The starting design was an 88-residue minibinder that laid two helices across a largely helical face of its target, a putative exported protein from Pseudomonadota.

Target sequence: MMSQSMAVMHGMMTVKLTGNPNVDFVEGMIPHHEAAIKMADVVMPYLKDQQIKTFAENIVKAQEHEVAFMKAWLAKQAA

Starting design: SSSSSSSSRSEKRIIAQLLRGLIAIFESGLRFLRRTLRRFEREGPDSAEMIAFIKAQLRSWSRDRSDLQQLVQALEDAVDDDDDDDDD

Predicted starting complex, target first:
């Protein structure tokens, strides 16, 4: 068990991290989501129409949920 | 009470500019998503969960970008209708 886990961790540590496309994707996608959240938050105080405001709020909620998913996924890769 | 009416002309322009910034973020994410999906579908054994996630992201981001583009167009159309210079 321990030696098998160490072999997996050693392989990941000795292989270039840019060689894991799942991690590369998730690490690249998180900043895109966070930028969208920040920009939606910047525009939010200007929105006075309730339908448009709800649309922007839904964007933020979805992006936050997906960031949480992606960060949890990354945490499992480090374990 | 009911003083919250439609945004002023300068507010609509600010909103449109900010929404264009958001659209640019969505377009960058869509390019990244499409590029990644092509890689995963070509060479992605045991990546089914990630492919499903990317496809869901593509649908969601494409819809939101399209809705944002329609909103910006509606705001710009409303600016034209609310021309302040009409009052001369």
């Amino acid at each position: 068990m321990m030696s098998q886990s160490m072999a997996v961790m050693h392989g990941m540590m000795t292989v270039k991290l840019t060689g894991n496309p799942n991690v590369d994707f998730v690490e690249g996608m998180i900043p895109h989501h966070e930028a969208a959240i920040k920009m939606a938050d910047v525009v939010m105080p200007y929105l006075k129409d309730q339908q448009i405001k709800t649309f922007a709020e839904n964007i933020v909620k979805a992006q936050e949920h997906e960031v949480a998913f992606m960060k949890a996924w990354l945490a499992k890769q480090a374990a | 009470s009911s003083s919250s009416s439609s945004s002023s002309r300068s507010e609509k322009r600010i909103i449109a500019q900010l929404l264009r910034g958001l659209i640019a973020i969505f377009e960058s994410g869509l390019r990244f998503l499409r590029r990644t999906l092509r890689r995963f579908e070509r060479e992605g054994p045991d990546s089914a969960e990630m492919i499903a996630f990317i496809k869901a992201q593509l649908r969601s981001w494409s819809r939101d970008r399209s809705d944002l583009q329609q909103l910006v167009q509606a705001l710009e159309d409303a600016v034209d209708d609310d021309d302040d210079d009409d009052d001369d």

The binder's first helix ran from a salt bridge between its Glu11 and target Lys48, along a nonpolar stretch around target Val43 and Met39, to target Phe25 and Pro21. The second helix came back past target Phe25, His33, Ile59 and Phe55. All structures here were computed, and all effects on binding were predicted from those models rather than measured.

The first design changed binder tryptophan 61 to serine, and behaved in the model as a severely compromised binder. The broad indole ring had rested against target Met29, His32, His33 and Gln63. Serine made no lasting contact, and binder Phe32 also lost target His32, suggesting that the ring supported its neighbours too.

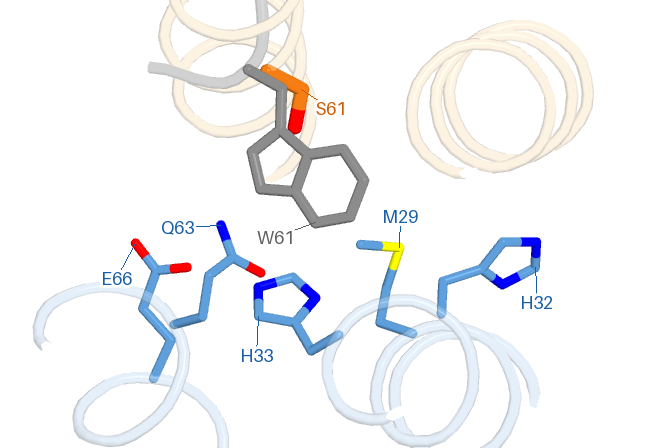
Tryptophan 61 to serine near target Met29, His32, His33 and Gln63, with the old side chain gray, the new one orange and target residues blue. Only one of the repeated predictions is pictured each time, with dashes for its possible hydrogen bonds; the text counts only contacts that most of the models share.

With leucine 33 to arginine, phenylalanine 40 to histidine and phenylalanine 53 to glutamate, predicted affinity fell sharply. No reliable bound arrangement emerged. The original residues had covered target Phe25, Met29, Pro21, Phe69 and Met70, a greasy surface probably ill suited to polar groups, though no single replacement could be blamed.

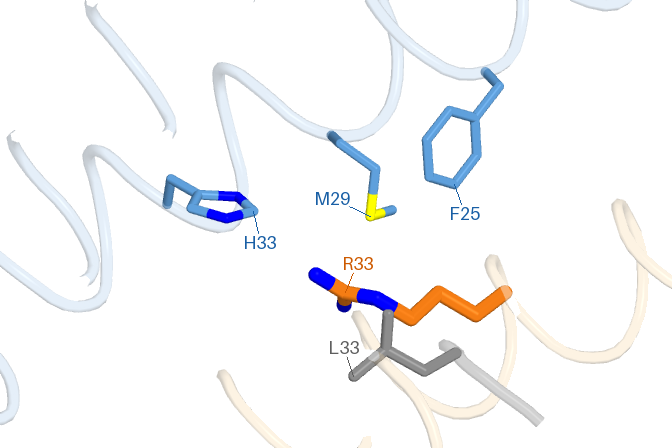
Leucine 33 to arginine, with target Phe25, Met29 and His33.

With leucine 18 to phenylalanine, leucine 19 to glutamate and isoleucine 25 to arginine in place, the binder was expected to bind far worse. The model could not place it with confidence. These positions had lined the nonpolar stretch from target Ala35 to Tyr46, where added charges and a bulkier ring may have been hard to accommodate.

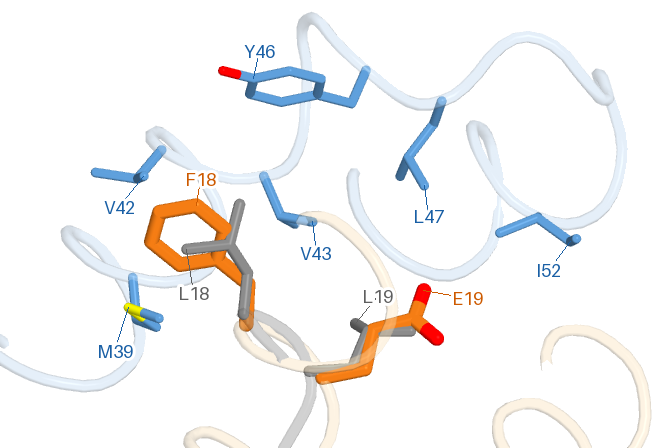
Leucine 18 to phenylalanine and leucine 19 to glutamate, overlaid on the earlier pose near target Met39, Val43 and Tyr46.

After leucine 19 to lysine alone, computed affinity was much lower. Leucine had leaned on target Val43, and with lysine the docking became uncertain. This hydrophobic corner seemed unwelcoming to charge, consistent with the glutamate just tried there.

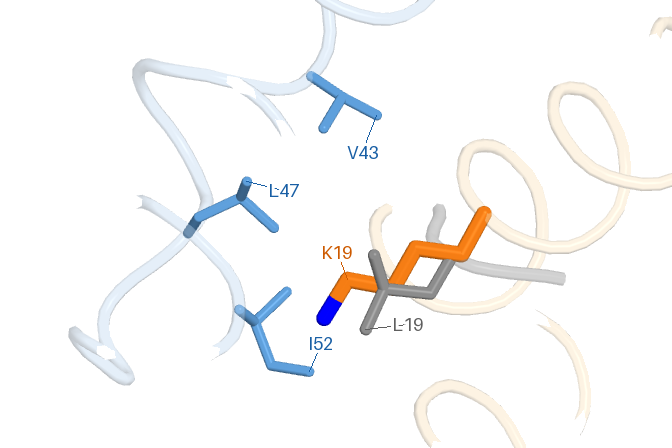
Leucine 19 to lysine, with target Val43, Leu47 and Ile52.

Changing serine 28 to threonine, arginine 39 to methionine and phenylalanine 40 to tyrosine was predicted to make binding much weaker. Thr28 touched target His32 without serine's hydrogen bond, and the methionine gave up arginine's faint contact with target Pro21. Tyr40 added hydrogen bonds to target Pro21 and Asn22. These mixed changes did not clearly explain so large a drop.

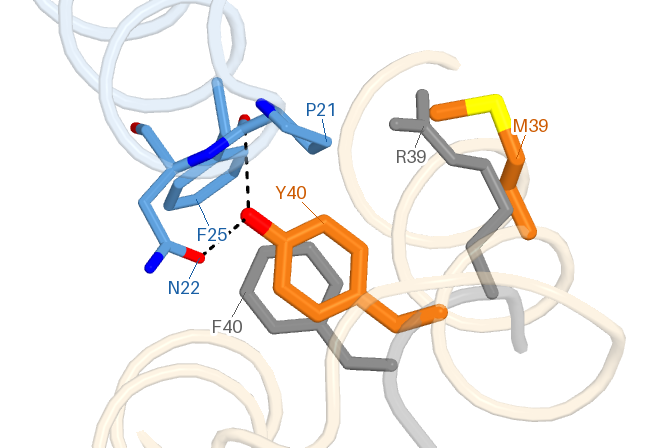
Phenylalanine 40 to tyrosine and arginine 39 to methionine, with target Pro21, Asn22 and Phe25.

Introduced into the binder's connecting loop, serine 47 to glutamate left modelled affinity essentially conserved. Both side chains only grazed target Asn22, so the charge probably stayed in solvent.

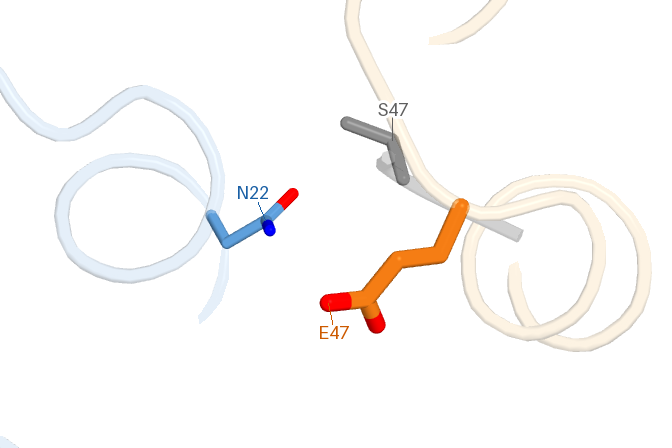
Serine 47 to glutamate, with target Asn22.

The design carrying leucine 22 to threonine was modelled as a much poorer binder. Leucine had sat against target Ala36 and Met39. Threonine, shorter and polar, probably left that space poorly filled, and no dependable complex was found.

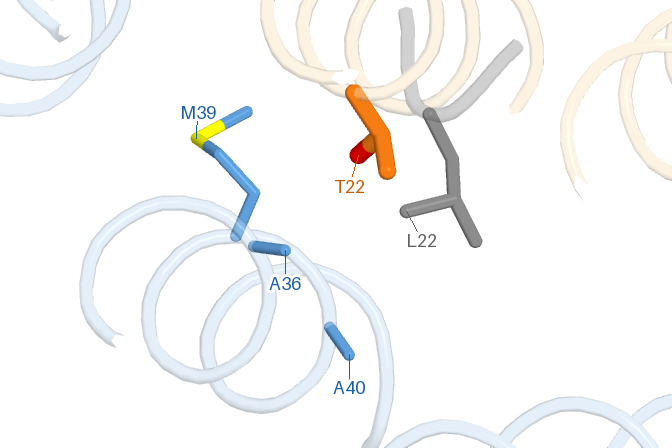
Leucine 22 to threonine, with target Ala36, Met39 and Ala40.

For isoleucine 25 to tryptophan, the prediction was a steep decrease in affinity. Isoleucine had fitted against target Ala35, Ala36 and Met39, whereas tryptophan gave no trustworthy placement. Small alanines let a partner helix come close, likely leaving too little room for an indole.

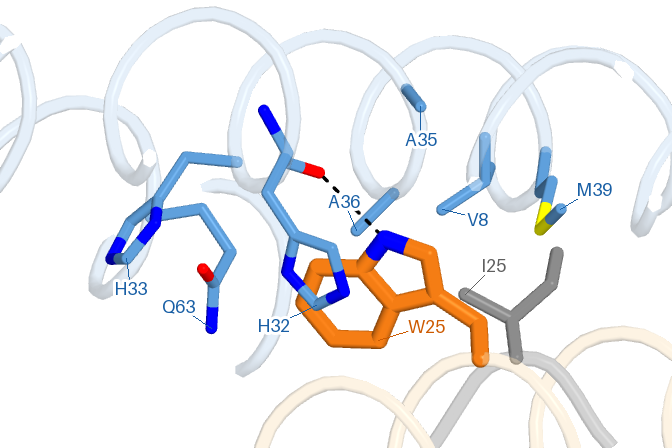
Isoleucine 25 to tryptophan, with target residues including Ala35, Ala36 and Met39.

With leucine 19 to phenylalanine and leucine 22 to isoleucine, the binder plausibly bound worse, by the model's estimate. Phe19 reached beyond target Val43 to Leu47 and Ile52, while Ile22 kept target Met39 but traded Ala36 for Ala40. Branching near the backbone, shared with threonine, may have suited position 22 poorly, though this pair did not isolate it.

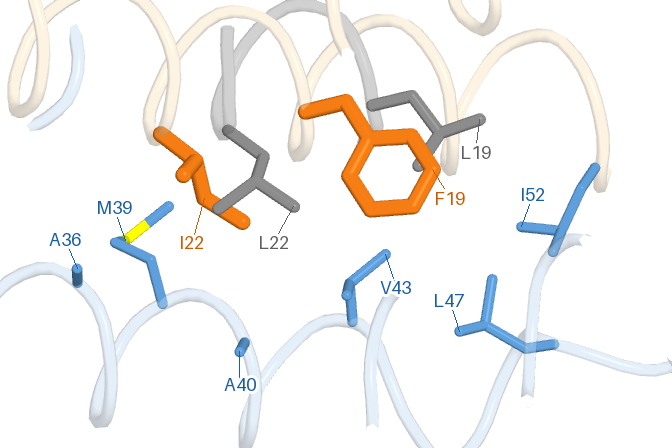
Leucine 22 to isoleucine and leucine 19 to phenylalanine, with target Ala36, Met39, Ala40, Val43, Leu47 and Ile52.

After glutamine 57 to isoleucine, predicted affinity was higher. Glutamine had hydrogen-bonded to target His33 and Glu66. Isoleucine instead lay against His33, and binder Trp61 gained a hydrogen bond to target Gln63. Polar groups pay a price for shedding water, so a nonpolar contact may have been the better bargain. This became the working design.

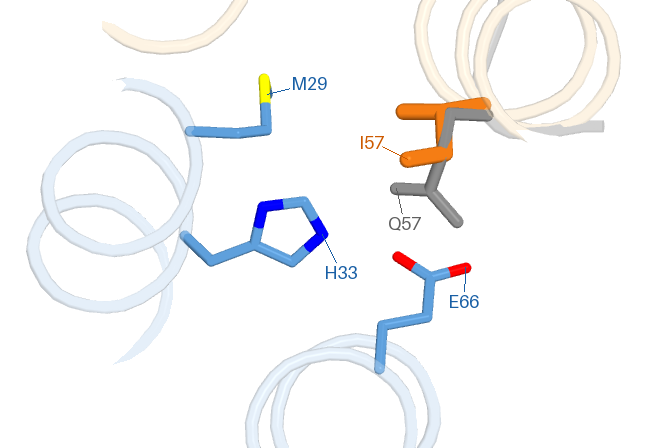
Glutamine 57 to isoleucine, with target Met29, His33 and Glu66.

Given glutamate 11 to phenylalanine, isoleucine 14 to methionine and leucine 18 to tyrosine, the working design was expected to bind far less strongly. Phe11 met target Lys48, which glutamate by then only brushed, and binder Leu71 reached target Phe55. But Met14 scarcely reached target Tyr46, and Tyr18 kept target Val42 and Val43 while losing Met39 and Tyr46. Loosening around Tyr46 was a plausible cause.

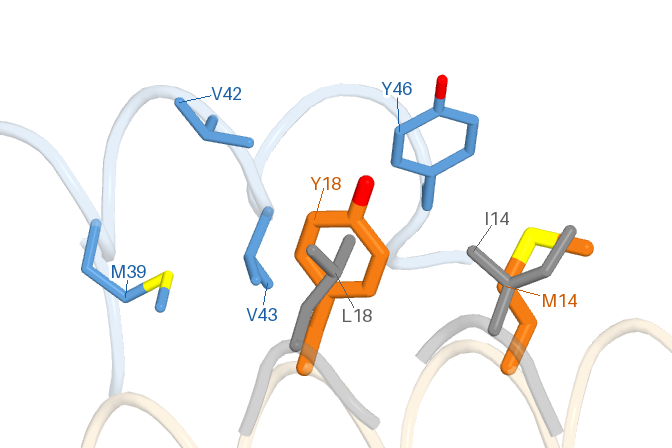
Leucine 18 to tyrosine and isoleucine 14 to methionine, with target Met39, Val42, Val43 and Tyr46.

Introduced together, phenylalanine 53 to leucine and aspartate 64 to tyrosine improved computed affinity. Leu53 kept target Phe25 and Phe69 but released Met70, and Tyr64 set a ring against target Ile59, where a carboxylate had been. Binder Phe26 now reached target Ala36, and binder Ile57 reached target Met29. The helices may have settled more snugly, though neither replacement could be credited alone. Both joined the working design.

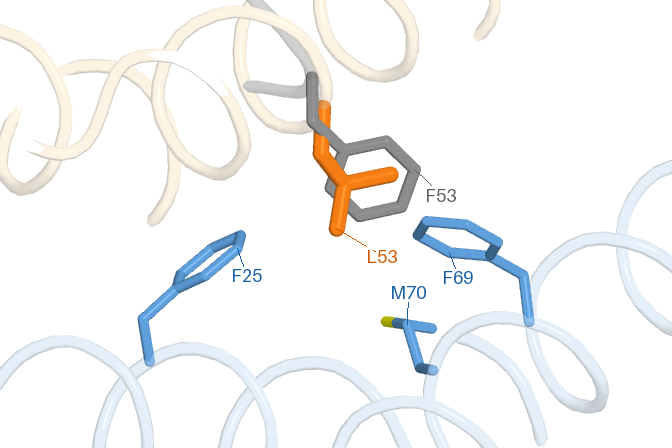
Phenylalanine 53 to leucine, with target Phe25, Phe69 and Met70.

The design with serine 7 to asparagine was predicted to be about equivalent to the working design. Serine had no stable contact, while asparagine hydrogen-bonded to the backbone of target Tyr46. An exposed bond from a loose tail probably counted for little, and it was not retained.

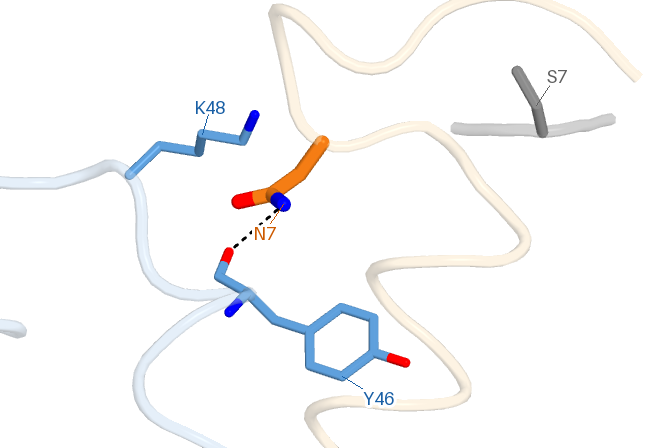
Serine 7 to asparagine, with the old binder overlaid on the new pose near target Tyr46 and Lys48.

With phenylalanine 40 to tyrosine, glutamate 49 to glycine and tyrosine 64 to arginine, expected affinity decreased greatly. Tyr40 again hydrogen-bonded to target Pro21 and Asn22, Gly49 lost a light touch on target Phe69 and Trp73, and Arg64 still met target Ile59. Contacts shifted elsewhere, some appearing while binder Ile57 left target Met29. Glycine may have destabilised the second helix, or charge may have been costly beside Ile59.

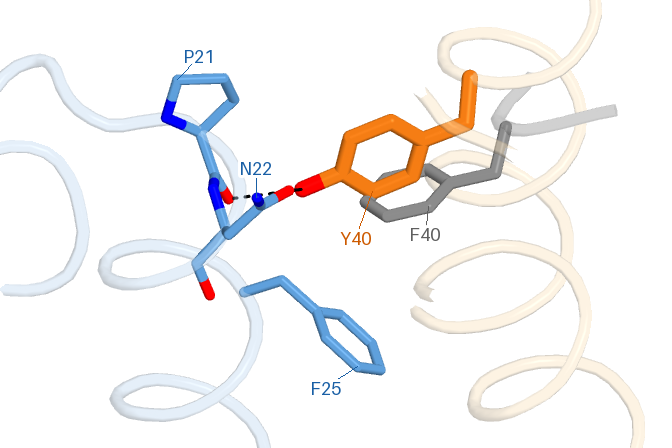
Phenylalanine 40 to tyrosine, with target Pro21, Asn22 and Phe25.

With serine 4 to phenylalanine in place, the model suggested much the same binding. The ring found target Ile52, where serine had held nothing, but pinning down a flexible tail may have cost what the contact earned. The working design kept serine.

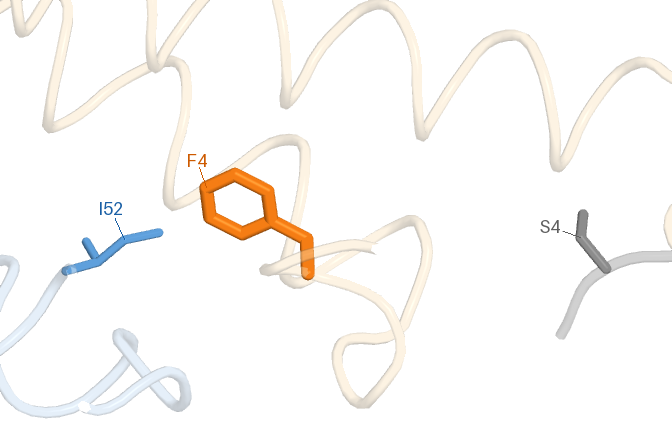
Serine 4 to phenylalanine, with the old binder overlaid on the new pose near target Ile52.

After phenylalanine 40 to tyrosine, serine 47 to leucine and tryptophan 61 to leucine, modelled affinity was far lower. No convincing complex formed. Ser47 had by then been hydrogen-bonding to target Asn22, and Trp61 to target Gln63, and leucine could do neither. Given the earlier serine at 61, losing the indole was the leading suspect.

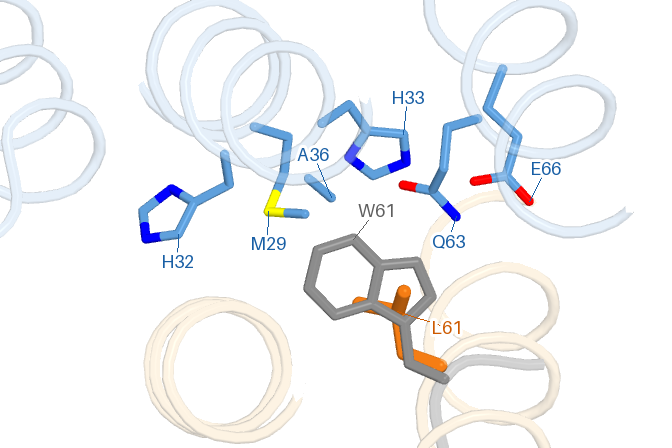
Tryptophan 61 to leucine, with target residues including Met29, His32, His33 and Gln63.

Changing methionine 50 to isoleucine was predicted to leave binding about as strong. Both hydrophobic side chains met target Asn22, Phe25 and Trp73, although binder Phe40 slipped away from Asn22. Methionine stayed.

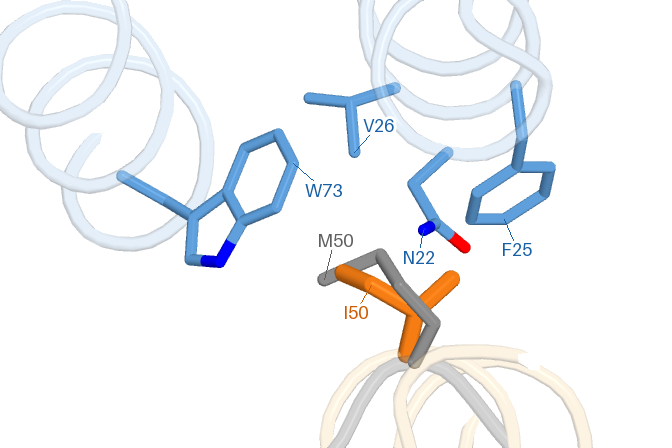
Methionine 50 to isoleucine, with target Asn22, Phe25, Val26 and Trp73.

Introduced as a set, leucine 19 to phenylalanine, phenylalanine 40 to tyrosine and proline 45 to isoleucine raised predicted affinity. Phe19 spanned target Val43, Leu47 and Ile52. Tyr40 hydrogen-bonded to target Asn22 and the backbone of Pro21, while Ile45 kept proline's contact with Pro21. Binder Ile15 and Leu71 also reached target Leu47 and Phe55, respectively. Both ends of the interface seemed better secured, but Phe19 and Tyr40 had appeared in weaker designs, so their value may have depended on their companions. All three entered the working design.

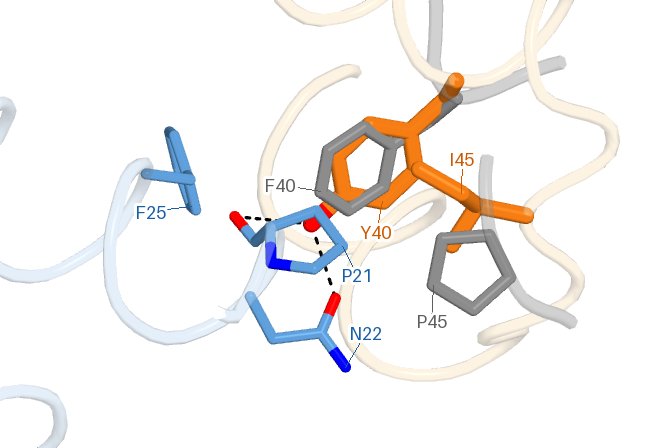
Phenylalanine 40 to tyrosine and proline 45 to isoleucine, with target Pro21, Asn22 and Phe25.

The design with glycine 21 to glutamine behaved, in prediction, much like the working design. Glutamine lay against target Met39, which glycine had only skimmed, but the extra contact brought no clear benefit and was not kept.

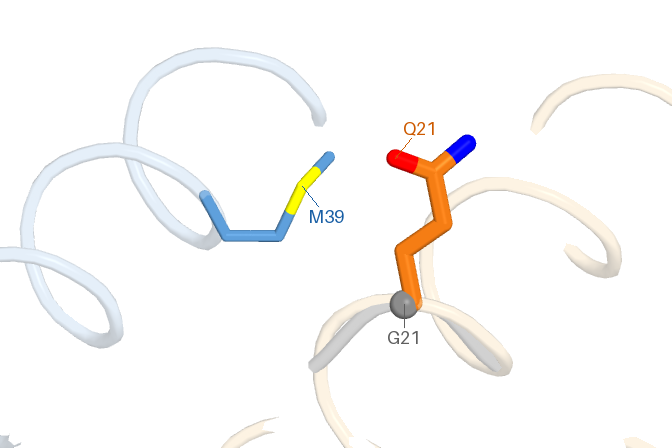
Glycine 21 to glutamine, with target Met39.

The best design overall therefore carried Phe19, Tyr40, Ile45, Leu53, Ile57 and Tyr64. It had a confidently modelled interface and was predicted to bind far better than the start.

Final design: SSSSSSSSRSEKRIIAQLFRGLIAIFESGLRFLRRTLRRYEREGIDSAEMIALIKAILRSWSRYRSDLQQLVQALEDAVDDDDDDDDD

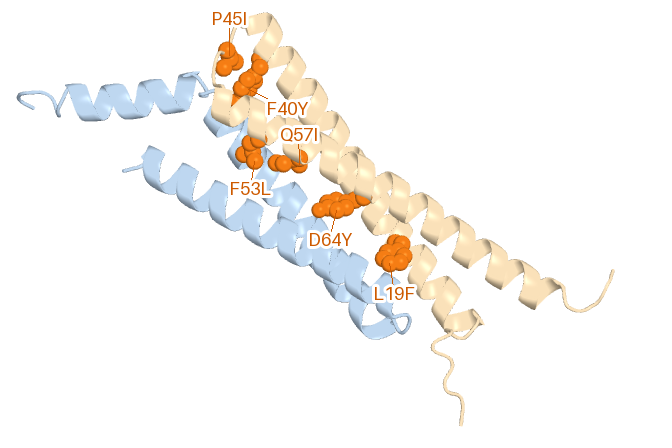
The whole final complex, with the target pale blue, the binder pale orange and side chains differing from the start as orange spheres.

For this target, the predictions favored a mostly nonpolar face with carefully sized side chains. The clearest binder anchors were Trp61 over target Met29, His32 and His33, Leu22 and Ile25 against target Ala36 and Met39, and a hydrophobic residue at 19 beside target Val43. Isoleucine was preferred to glutamine at 57, and either methionine or isoleucine served at 50.

Within combinations, they favored keeping binder Ile14 and Leu18 by target Tyr46, nonpolar residues at 33 and 53 around target Phe25, and tyrosines at 40 and 64 by target Asn22 and Ile59. They argued against charge on the greasy patches, a bulky ring at 25, a short polar residue at 22 and shrinking Trp61, and saw little reward in extra contacts from the tail.